Student: The target is the reverse transcriptase zinc-binding domain-containing protein from Eleusine coracana subsp. coracana, and the binder is an antibody Fv.
Target sequence: MADRLARRGMPHPESCVLCDQQDESIQHILIGCVFAKQVWFNLLHKVGLSSLAPQADDNSFEDWWVKTDRLALSIFKKGVNSLIILGAWMIWKQRNDVVFNGASPNVQRTLSLIVDEVHLWSLAGAQELARLPVAEVAGGVAEP
Starting design, heavy (H:) and light (L:) chains, each numbered sequentially: VH: EVQLQESGTELVKPGASVKISCKASGYTLTDGAAHWVKQRPEQGLEWIGYINIDDGDAKYNEKFKVKATLTADQSSSTAYMQLNSLTSEDSAVYFCKRRGGDDNGYDYWGQGTTLTVSS VL: DIELTQSPSSLSASLGGKVTITCKASQDTYYMVGWYQHKPGKGPRLLIHYTSVLQPGIPSRFRGSGSGRDYSFSISNLEGGDIATYYCLQHLGGPTFGGGTKLEIK

Backbone model:
């Protein structure tokens, strides 16, 4: 995805507009960025799959995706894959809103948009998203 | 079982440089980064930085950007850390770490390399 | 730089007991805090990632919690094998460790 921007000659910021910690690239925007990692953690936590969240040194989106597909229980694989596609789209959309519309990075708004799209996709018949496990209630990061 | 083998204990003079290695043995760790941590008994642990083995991209704790240079040899699955302009503050145990590919969280640590800088 | 103030610096506790270690960040870390165990002669061992996510093979008597700037780590039903120094780590920005807590068991 970064190569497509370079091939089209489209200018892009030198540093990441979401975290301002590293040069922009597709890999950084989607997985390497602390903004992206917060989105992935919160999203996976909401569906009871916190153990799949990327760690600090996950810097290849494809490698992380392959690993999550391998580790997910087979009943959840399709739902996790759909969720990863949707999350990547919404992270990229947030990056574009910052670059082109002057928005500030906002993890909670990005998560809210993802949740809304999960609902719309489920109503349109994407039942794999509806089968994902449900996260425990707020304050429930504590273990029993 | 994966094990990380660090280079041996080093005794060096102030002002010199040293290069510490960290090689995976048993199985090849194909993914992710090699991390380096400094441990001094009264100072605790400090994260130095990490390097992606496959492309050599390195990221550093600001405190160590001048002191340390991280490199990697992908073909041997070996990470290296060079420490320059050694002082007594650099006397420490240096650990390397790599993450396992199969369970999304298990860390593999080297045995530690003890560096002593003395005149 | 994000600084972590870890307390206490040392603890003494009985077998079967419980200890709690706290870690306060200089700014909001958005749950990006982990906990390490370090025993002499071995490399550090990651116990907890993202505040409360146990790593594979780590028993549930290890527990993490917190939000914002304030994070806690506890060990219940203490065993002799828990004698170690424990560190919090933040990974929102450039990683930094807390000062460590040395645990002794009587």
């Amino acid at each position: 995805m970064a190569d497509r921007l370079a091939r089209r000659g489209m200018p892009h910021p030198e540093s990441c507009v979401l975290c301002d910690q590293q040069d922009e690239s597709i890999q950084h925007i989607l997985i390497g960025c602390v903004f992206a990692k917060q989105v992935w953690f919160n999203l996976l936590h909401k569906v009871g799959l916190s153990s799949l969240a990327p760690q600090a040194d996950d810097n290849s989106f494809e490698d992380w995706w392959v690993k999550t597909d391998r580790l997910a229980l087979s009943i959840f694989k399709k739902g996790v894959n759909s969720l990863i596609i949707l999350g990547a789209w919404m992270i990229w959309k947030q990056r574009n809103d910052v670059v082109f519309n002057g928005a500030s990075p906002n993890v909670q708004r990005t998560l809210s948009l993802i949740v809304d799209e999960v609902h719309l996709w489920s109503l349109a018949g994407a039942q794999e998203l509806a089968r994902l496990p449900v996260a425990e209630v707020a304050g429930g990061v504590a273990e029993p | 079982e994966v094990q990380l083998q660090e280079s041996g204990t080093e005794l060096v003079k102030p002002g010199a440089s040293v290069k510490i290695s960290c090689k995976a043995s048993g199985y090849t760790l194909t993914d992710g980064a090699a991390h380096w941590v400094k441990q001094r008994p009264e100072q605790g642990l400090e994260w130095i930085g990490y390097i992606n083995i496959d492309d050599g991209d390195a990221k550093y704790n600001e405190k160590f950007k001048v002191k340390a240079t991280l490199t990697a040899d992908q073909s041997s699955s070996t990470a290296y850390m060079q420490l320059n302009s050694l002082t007594s503050e650099d006397s420490a145990v240096y650990f390397c770490k790599r993450r396992g590919g199969d369970d999304n969280g298990y860390d593999y640590w080297g045995q530690g390399t003890t560096l002593t800088v003395s005149s | 730089d994000i600084e972590l103030t870890q307390s206490p610096s040392s603890l003494s506790a009985s077998l079967g007991g419980k200890v709690t270690i706290t870690c306060k960040a200089s700014q909001d870390t958005y749950y990006m805090v982990g906990w390490y165990q370090h025993k002499p002669g071995k490399g550090p061992r990651l116990l907890i990632h993202y505040t409360s996510v146990l790593q594979p093979g780590i028993p549930s008597r290890f527990r993490g919690s917190g939000s914002g700037r304030d994070y806690s780590f506890s060990i219940s039903n203490l065993e002799g094998g828990d004698i170690a120094t424990y560190y919090c780590l933040q990974h929102l920005g450039g990683p930094t460790f807390g000062g460590g807590t040395k645990l002794e068991i009587k």
The structures and the binding outcomes here all come from a structure prediction model; no assay has measured them.

Student: The first mutant has leucine in place of H:Tyr50, in the second heavy-chain loop, CDR-H2. What does the tyrosine do, and what happens without it?

Tutor: H:Tyr50 hydrogen-bonds to the target's Asn59. The edit is predicted to impair binding severely, so the baseline stays as it is. The model no longer settles on a placement for the mutant, so there are no new contacts to read. Leucine has neither a hydroxyl nor an aromatic ring, and losing one or both probably matters.

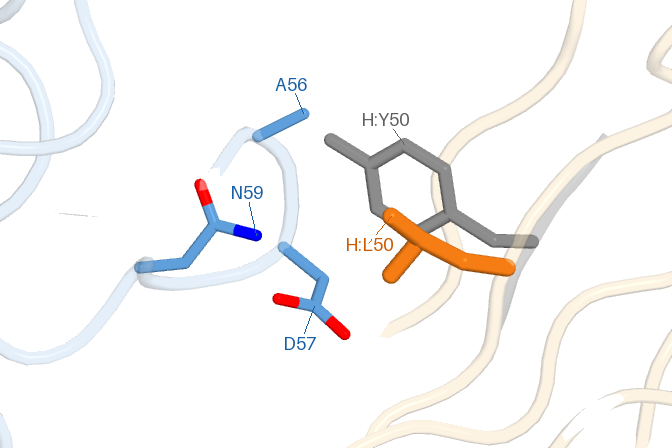
Leucine in place of H:Tyr50, with the old side chain gray, the new one orange and the target's Ala56, Asp57 and Asn59 blue. Throughout, dashed lines are the polar contacts of just the one model drawn; the discussion ignores those that don't recur across predictions.

Student: Next, two light-chain edits together: phenylalanine in place of L:Tyr30 in CDR-L1, and methionine in place of L:Ser52 in CDR-L2.

Tutor: L:Tyr30 packs against the target's Gln38, while L:Ser52 hydrogen-bonds to the backbone of Val141. Predicted binding hardly moves, and the baseline is kept. L:Phe30 still lies against Gln38, and L:Met52 now packs on Phe41. Perhaps that greasy contact makes up for the lost hydrogen bond, but the pair can't be separated.

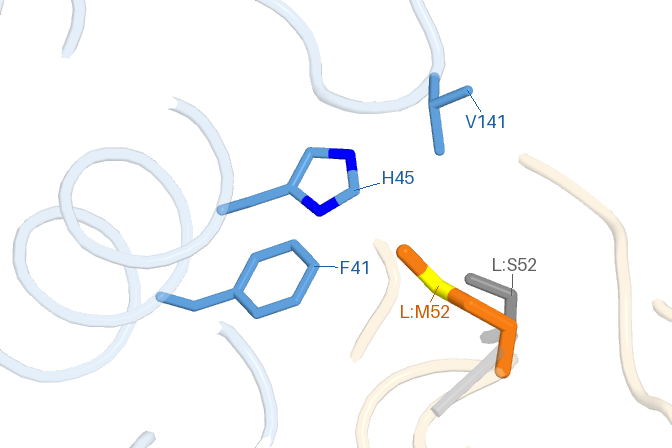
Methionine in place of L:Ser52, near the target's Phe41, His45 and Val141.

Student: Back to H:Tyr50, the residue bonded to Asn59. What if tryptophan replaces it?

Tutor: This mutant is predicted to bind about as well as the baseline, which therefore stands. The hydrogen bond to Asn59 goes, and H:Trp50 packs on the target's Asp57 instead. Set beside the leucine result, this suggests that a broad aromatic ring counts for more here than the hydroxyl.

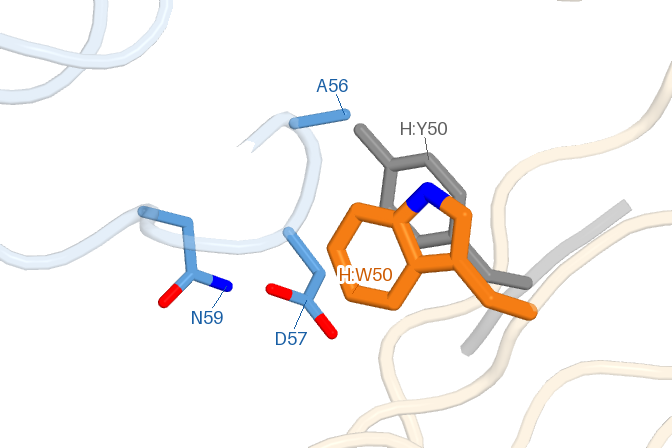
Tryptophan in place of H:Tyr50, near the target's Ala56, Asp57 and Asn59.

Student: Then serine in place of H:Tyr50, joined by valine in place of H:Asn104 in CDR-H3?

Tutor: H:Asn104 hydrogen-bonds to the backbone of the target's Ser51 and packs on Leu71. Together the edits are predicted to impair binding badly, and neither is carried forward. No dependable pose emerges. Serine is small and has no ring, which fits the pattern at position 50, but valine also gives up a polar side chain, so the blame can't be divided.

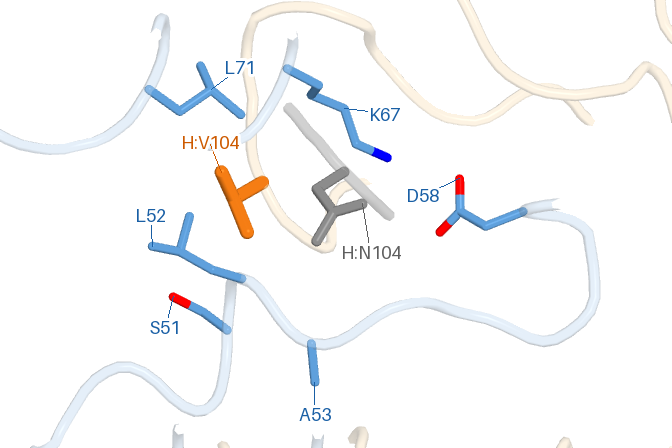
Valine in place of H:Asn104, near the target's Ser51, Leu52, Ala53, Asp58, Lys67 and Leu71.

Student: What about glutamate in place of L:Tyr30, which packs on Gln38?

Tutor: A large predicted loss of binding follows, and the baseline is unchanged. The model can't place this mutant with confidence. Phenylalanine was tolerated here alongside another edit, so the likely trouble is swapping an aromatic ring for a negative charge.

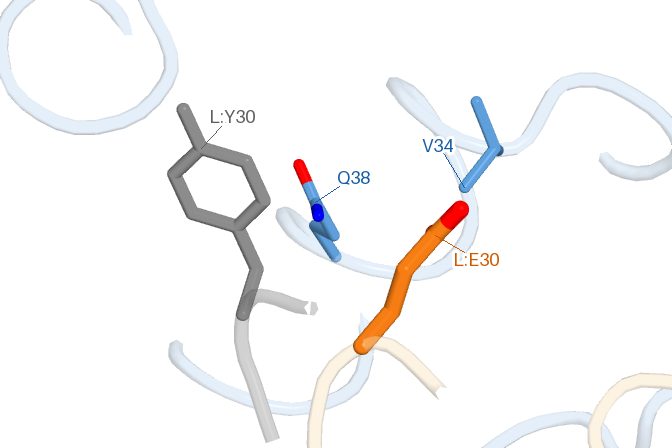
Glutamate in place of L:Tyr30, near the target's Val34 and Gln38.

Student: The next mutant puts histidine in place of H:Arg99, in CDR-H3, and tryptophan in place of L:Tyr30.

Tutor: H:Arg99 is a busy residue. It forms salt bridges with the target's Asp57 and Asp58 and hydrogen-bonds to Gln55, though it also sits near the like-charged Lys67. The double edit is predicted to impair binding heavily, so both are dropped. The mutant has no trustworthy pose. Histidine is shorter than arginine and usually carries less positive charge, a plausible cause, but the tryptophan may share the fault.

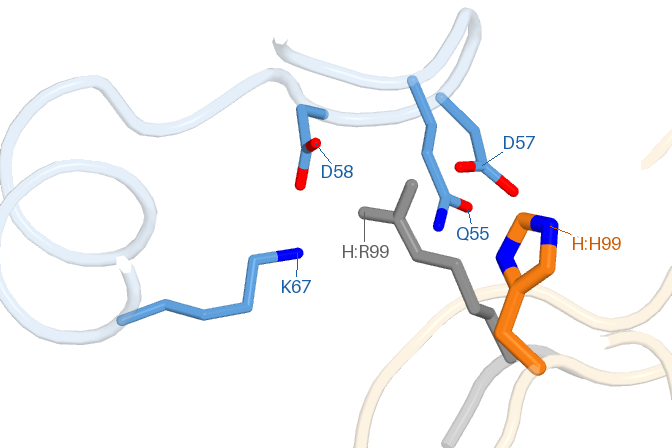
Histidine in place of H:Arg99, near the target's Gln55, Asp57, Asp58 and Lys67.

Student: L:Gly93, in CDR-L3, makes only slight contact with the target's Gln21. What does tyrosine do there?

Tutor: It is predicted to improve binding, and L:Tyr93 joins the baseline. The new side chain packs on Gln21, and L:Val53 now reaches Phe41. Glycine has no side chain to offer, so the added contact surface probably helps.

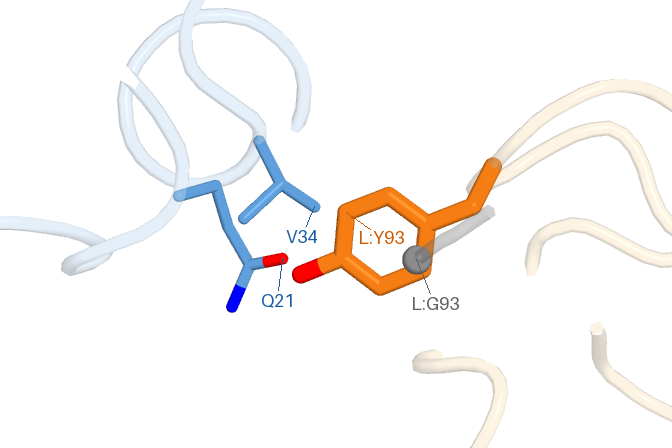
Tyrosine in place of L:Gly93, near the target's Gln21 and Val34.

Student: Now valine in place of that new L:Tyr93, plus arginine in place of L:Tyr31 in CDR-L1?

Tutor: In the current baseline L:Tyr31 packs on the target's Val141, and L:Tyr93 on Gln21. The model sees no real difference in binding, so the baseline keeps both tyrosines. L:Arg31 finds no lasting partner, L:Val93 only grazes Ala56, and the salt bridge between H:Asp102 and the target's Arg70 disappears. With so much lost, the contacts don't explain the tie.

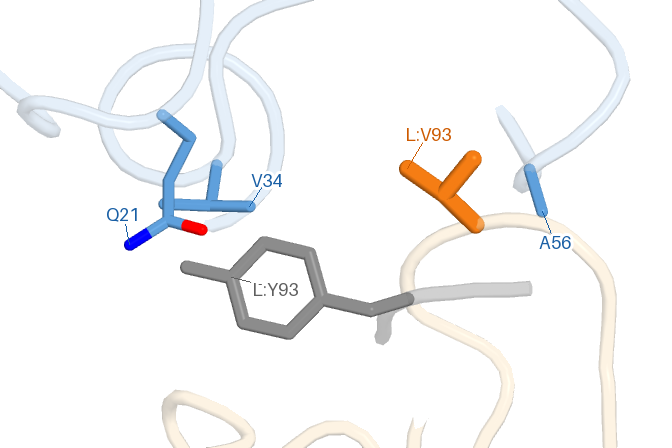
Valine in place of L:Tyr93, near the target's Gln21, Val34 and Ala56.

Student: Next come leucine in place of H:Lys59, in CDR-H2, and isoleucine in place of L:Tyr50, in CDR-L2.

Tutor: H:Lys59 has only light contact with the target's Gln22 and Asn59. L:Tyr50 does more, packing on Phe41 and Ala53 and hydrogen-bonding to the backbone of Pro54. The pair is predicted to cost a great deal of binding, and the baseline remains. Again the pose is unreliable. Isoleucine can't replace the tyrosine's ring or hydroxyl, which may be the larger problem, though the test doesn't isolate it.

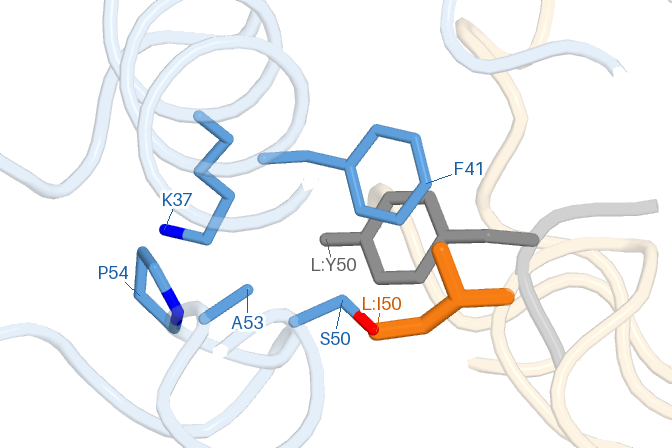
Isoleucine in place of L:Tyr50, near the target's Lys37, Phe41, Ser50, Ala53 and Pro54.

Student: And glutamate in place of H:Arg99, on its own?

Tutor: In this baseline the arginine packs on the target's Gln55 and has a salt bridge with Asp58. Reversing its charge is predicted to impair binding drastically, so H:Arg99 stays. The model finds no settled pose. Glutamate would probably be repelled by the acidic Asp57 and Asp58.

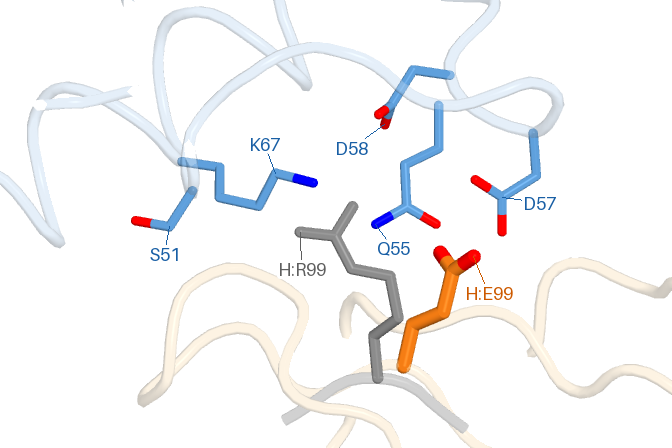
Glutamate in place of H:Arg99, laid onto the earlier design's pose, near the target's Ser51, Gln55, Asp57, Asp58 and Lys67.

Student: L:His91, in CDR-L3, has only a marginal contact with the target's Ala56. Does alanine in its place matter?

Tutor: Very much, according to the model: a steep loss of predicted binding, with no confident placement. The histidine is retained. Its slight contact doesn't explain so large an effect.

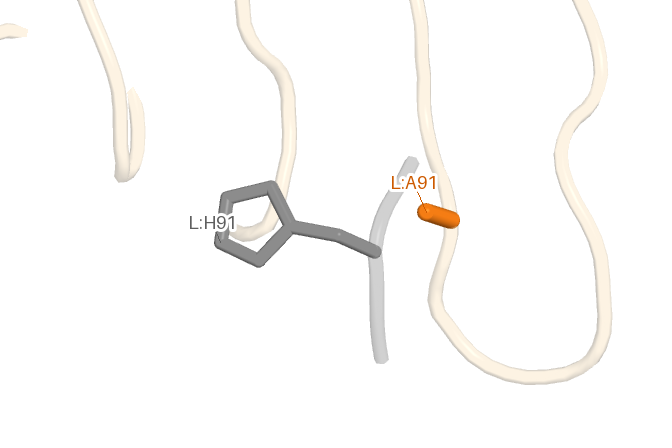
Alanine in place of L:His91, laid onto the earlier design's pose, with no target residue close enough to be drawn.

Student: Then lysine in place of H:Asn52, in CDR-H2, with phenylalanine in place of L:Met32, in CDR-L1?

Tutor: H:Asn52 just brushes the target's Asp57, while L:Met32 packs on Val34, Lys37 and Gln38. This mutant is predicted to improve binding and becomes the baseline with both edits. H:Lys52 hydrogen-bonds to the backbone of Asp57. L:Phe32 packs on Lys37, Gln38 and Phe41, although L:Val53 lets go of Phe41. A positive charge near acidic residues and a ring near Phe41 both make sense, but their shares are unknown.

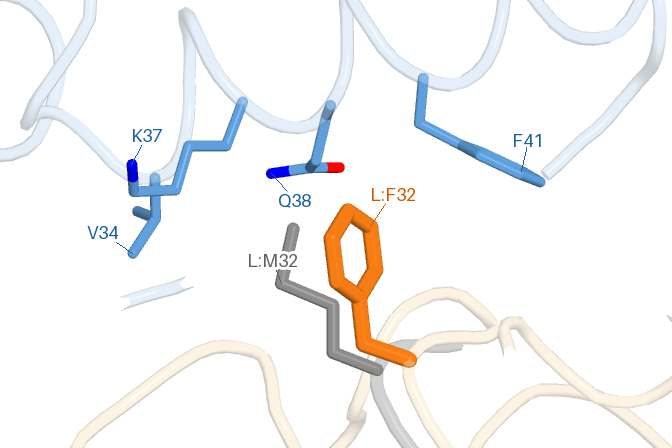
Phenylalanine in place of L:Met32, near the target's Val34, Lys37, Gln38 and Phe41.

Student: Position L:30 again, where tyrosine packs on Gln38. What about histidine?

Tutor: Binding is predicted to improve, and L:His30 enters the baseline. The pose shifts: the histidine packs on the target's Val34, L:Tyr93 leaves that residue, and H:Leu29, in CDR-H1, gains contacts with Lys67, Arg70 and Leu71. Histidine is a smaller aromatic, which may permit the shift.

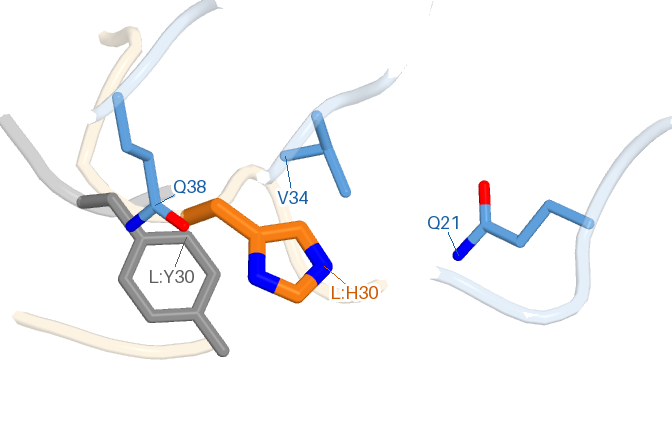
Histidine in place of L:Tyr30, near the target's Gln21, Val34 and Gln38.

Student: Now two CDR-L2 edits: phenylalanine in place of L:Tyr50 and isoleucine in place of L:Val53.

Tutor: L:Tyr50 now packs on the target's Phe41 and hydrogen-bonds to Asn42, and L:Val53 packs on Phe41 and His45. The combination is predicted to impair binding, so the baseline holds. Both new residues keep their packing, but the bond to Asn42 goes, as phenylalanine has no hydroxyl. H:Leu29 also loses its three contacts. Which edit does the harm is unclear.

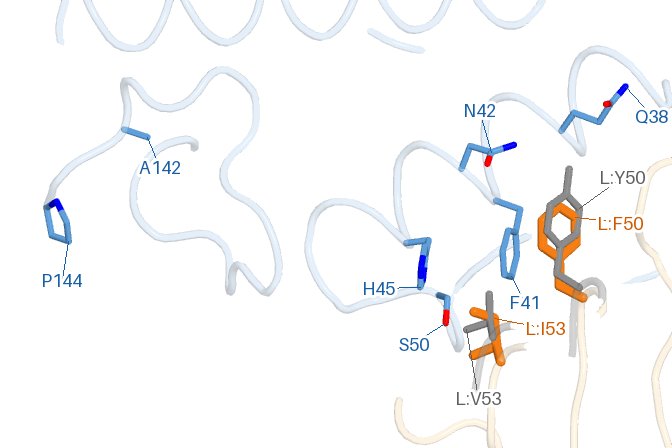
Phenylalanine in place of L:Tyr50 and isoleucine in place of L:Val53, near the target's Gln38, Phe41, Asn42, His45, Ser50, Ala142 and Pro144.

Student: What if phenylalanine in place of L:Tyr50 is paired with leucine in place of L:Phe32, which packs on Lys37 and Gln38?

Tutor: A far larger predicted loss, and neither edit is adopted. L:Leu32 has no steady contact with the target. L:Phe50 packs on Phe41 and Ala53, without the bond to Asn42. The pose moves, and H:Arg99 loses its hydrogen bond to the backbone of Ala53. Losing the ring at L:32 may contribute, but the edits came together.

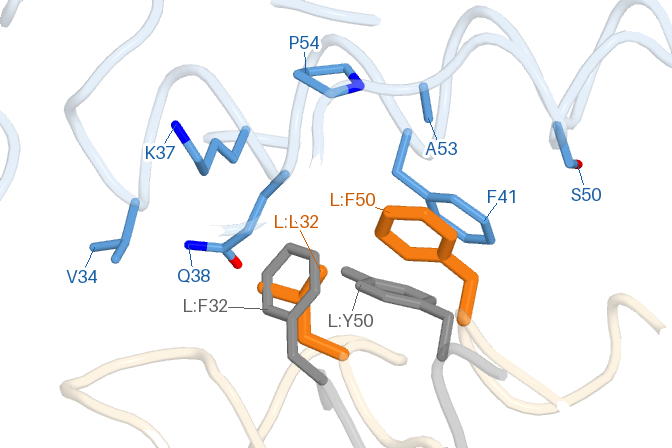
Phenylalanine in place of L:Tyr50 and leucine in place of L:Phe32, near the target's Val34, Lys37, Gln38, Phe41, Ser50, Ala53 and Pro54.

Student: And histidine alone in place of L:Val53, which packs on Phe41 and His45?

Tutor: It is predicted to impair binding, so valine stays. The histidine keeps both contacts and even adds a hydrogen bond to His45, yet H:Leu29 again loses Lys67, Arg70 and Leu71. Perhaps the bulkier, more polar side chain disturbs the fit.

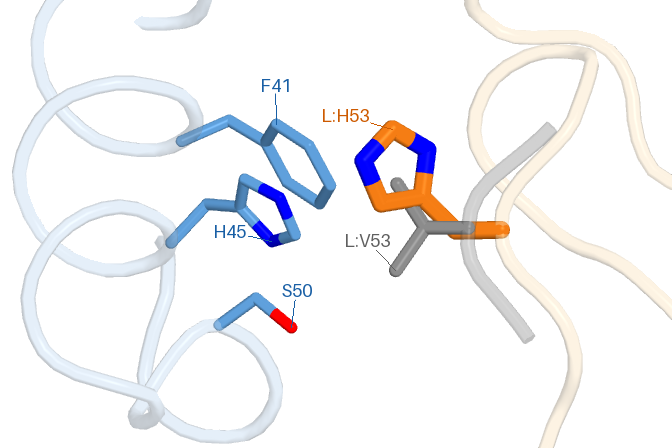
Histidine in place of L:Val53, near the target's Phe41, His45 and Ser50.

Student: So which design finishes on top?

Tutor: The baseline carrying L:Tyr93, H:Lys52, L:Phe32 and L:His30, predicted to bind far better than the start.
Final design: VH: EVQLQESGTELVKPGASVKISCKASGYTLTDGAAHWVKQRPEQGLEWIGYIKIDDGDAKYNEKFKVKATLTADQSSSTAYMQLNSLTSEDSAVYFCKRRGGDDNGYDYWGQGTTLTVSS VL: DIELTQSPSSLSASLGGKVTITCKASQDTHYFVGWYQHKPGKGPRLLIHYTSVLQPGIPSRFRGSGSGRDYSFSISNLEGGDIATYYCLQHLYGPTFGGGTKLEIK

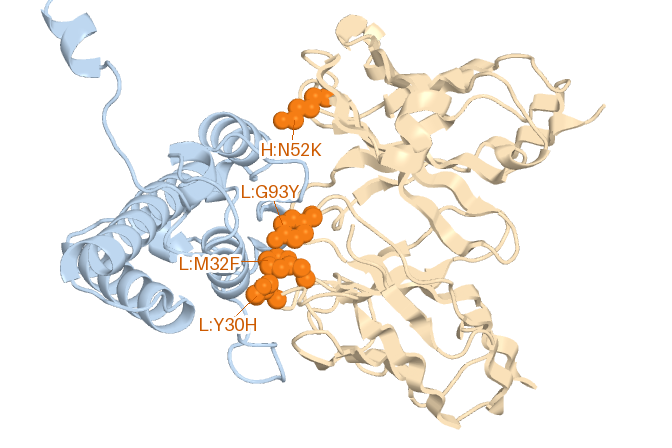
The whole final complex, with the target pale blue, the binder pale orange and the side chains that differ from the start as orange spheres.

Student: What does this target want from a binder?

Tutor: On the heavy chain, the predictions favor a positive charge facing Asp57 and Asp58. H:Arg99 is the key residue, and glutamate there is to be avoided. H:Lys52 may help too, though it was tested only with L:Phe32. H:50 wants a large aromatic: tyrosine and tryptophan score alike in the model, while leucine fails.

On the light chain, the surface around Val34, Gln38 and Phe41 favors rings. At L:30 histidine is the best choice tried and glutamate a poor one; tryptophan was tested only beside a damaging partner. L:32 seems to prefer phenylalanine, and L:50 tyrosine, but their edits always came in pairs. L:93 gains from tyrosine over glycine, though valine tied in a double mutant. L:53 is best left as compact valine, and L:His91 is best kept, even if its contacts don't show why.

Finally, a new contact isn't enough by itself: histidine at L:53 gains a hydrogen bond, yet its predicted binding is worse.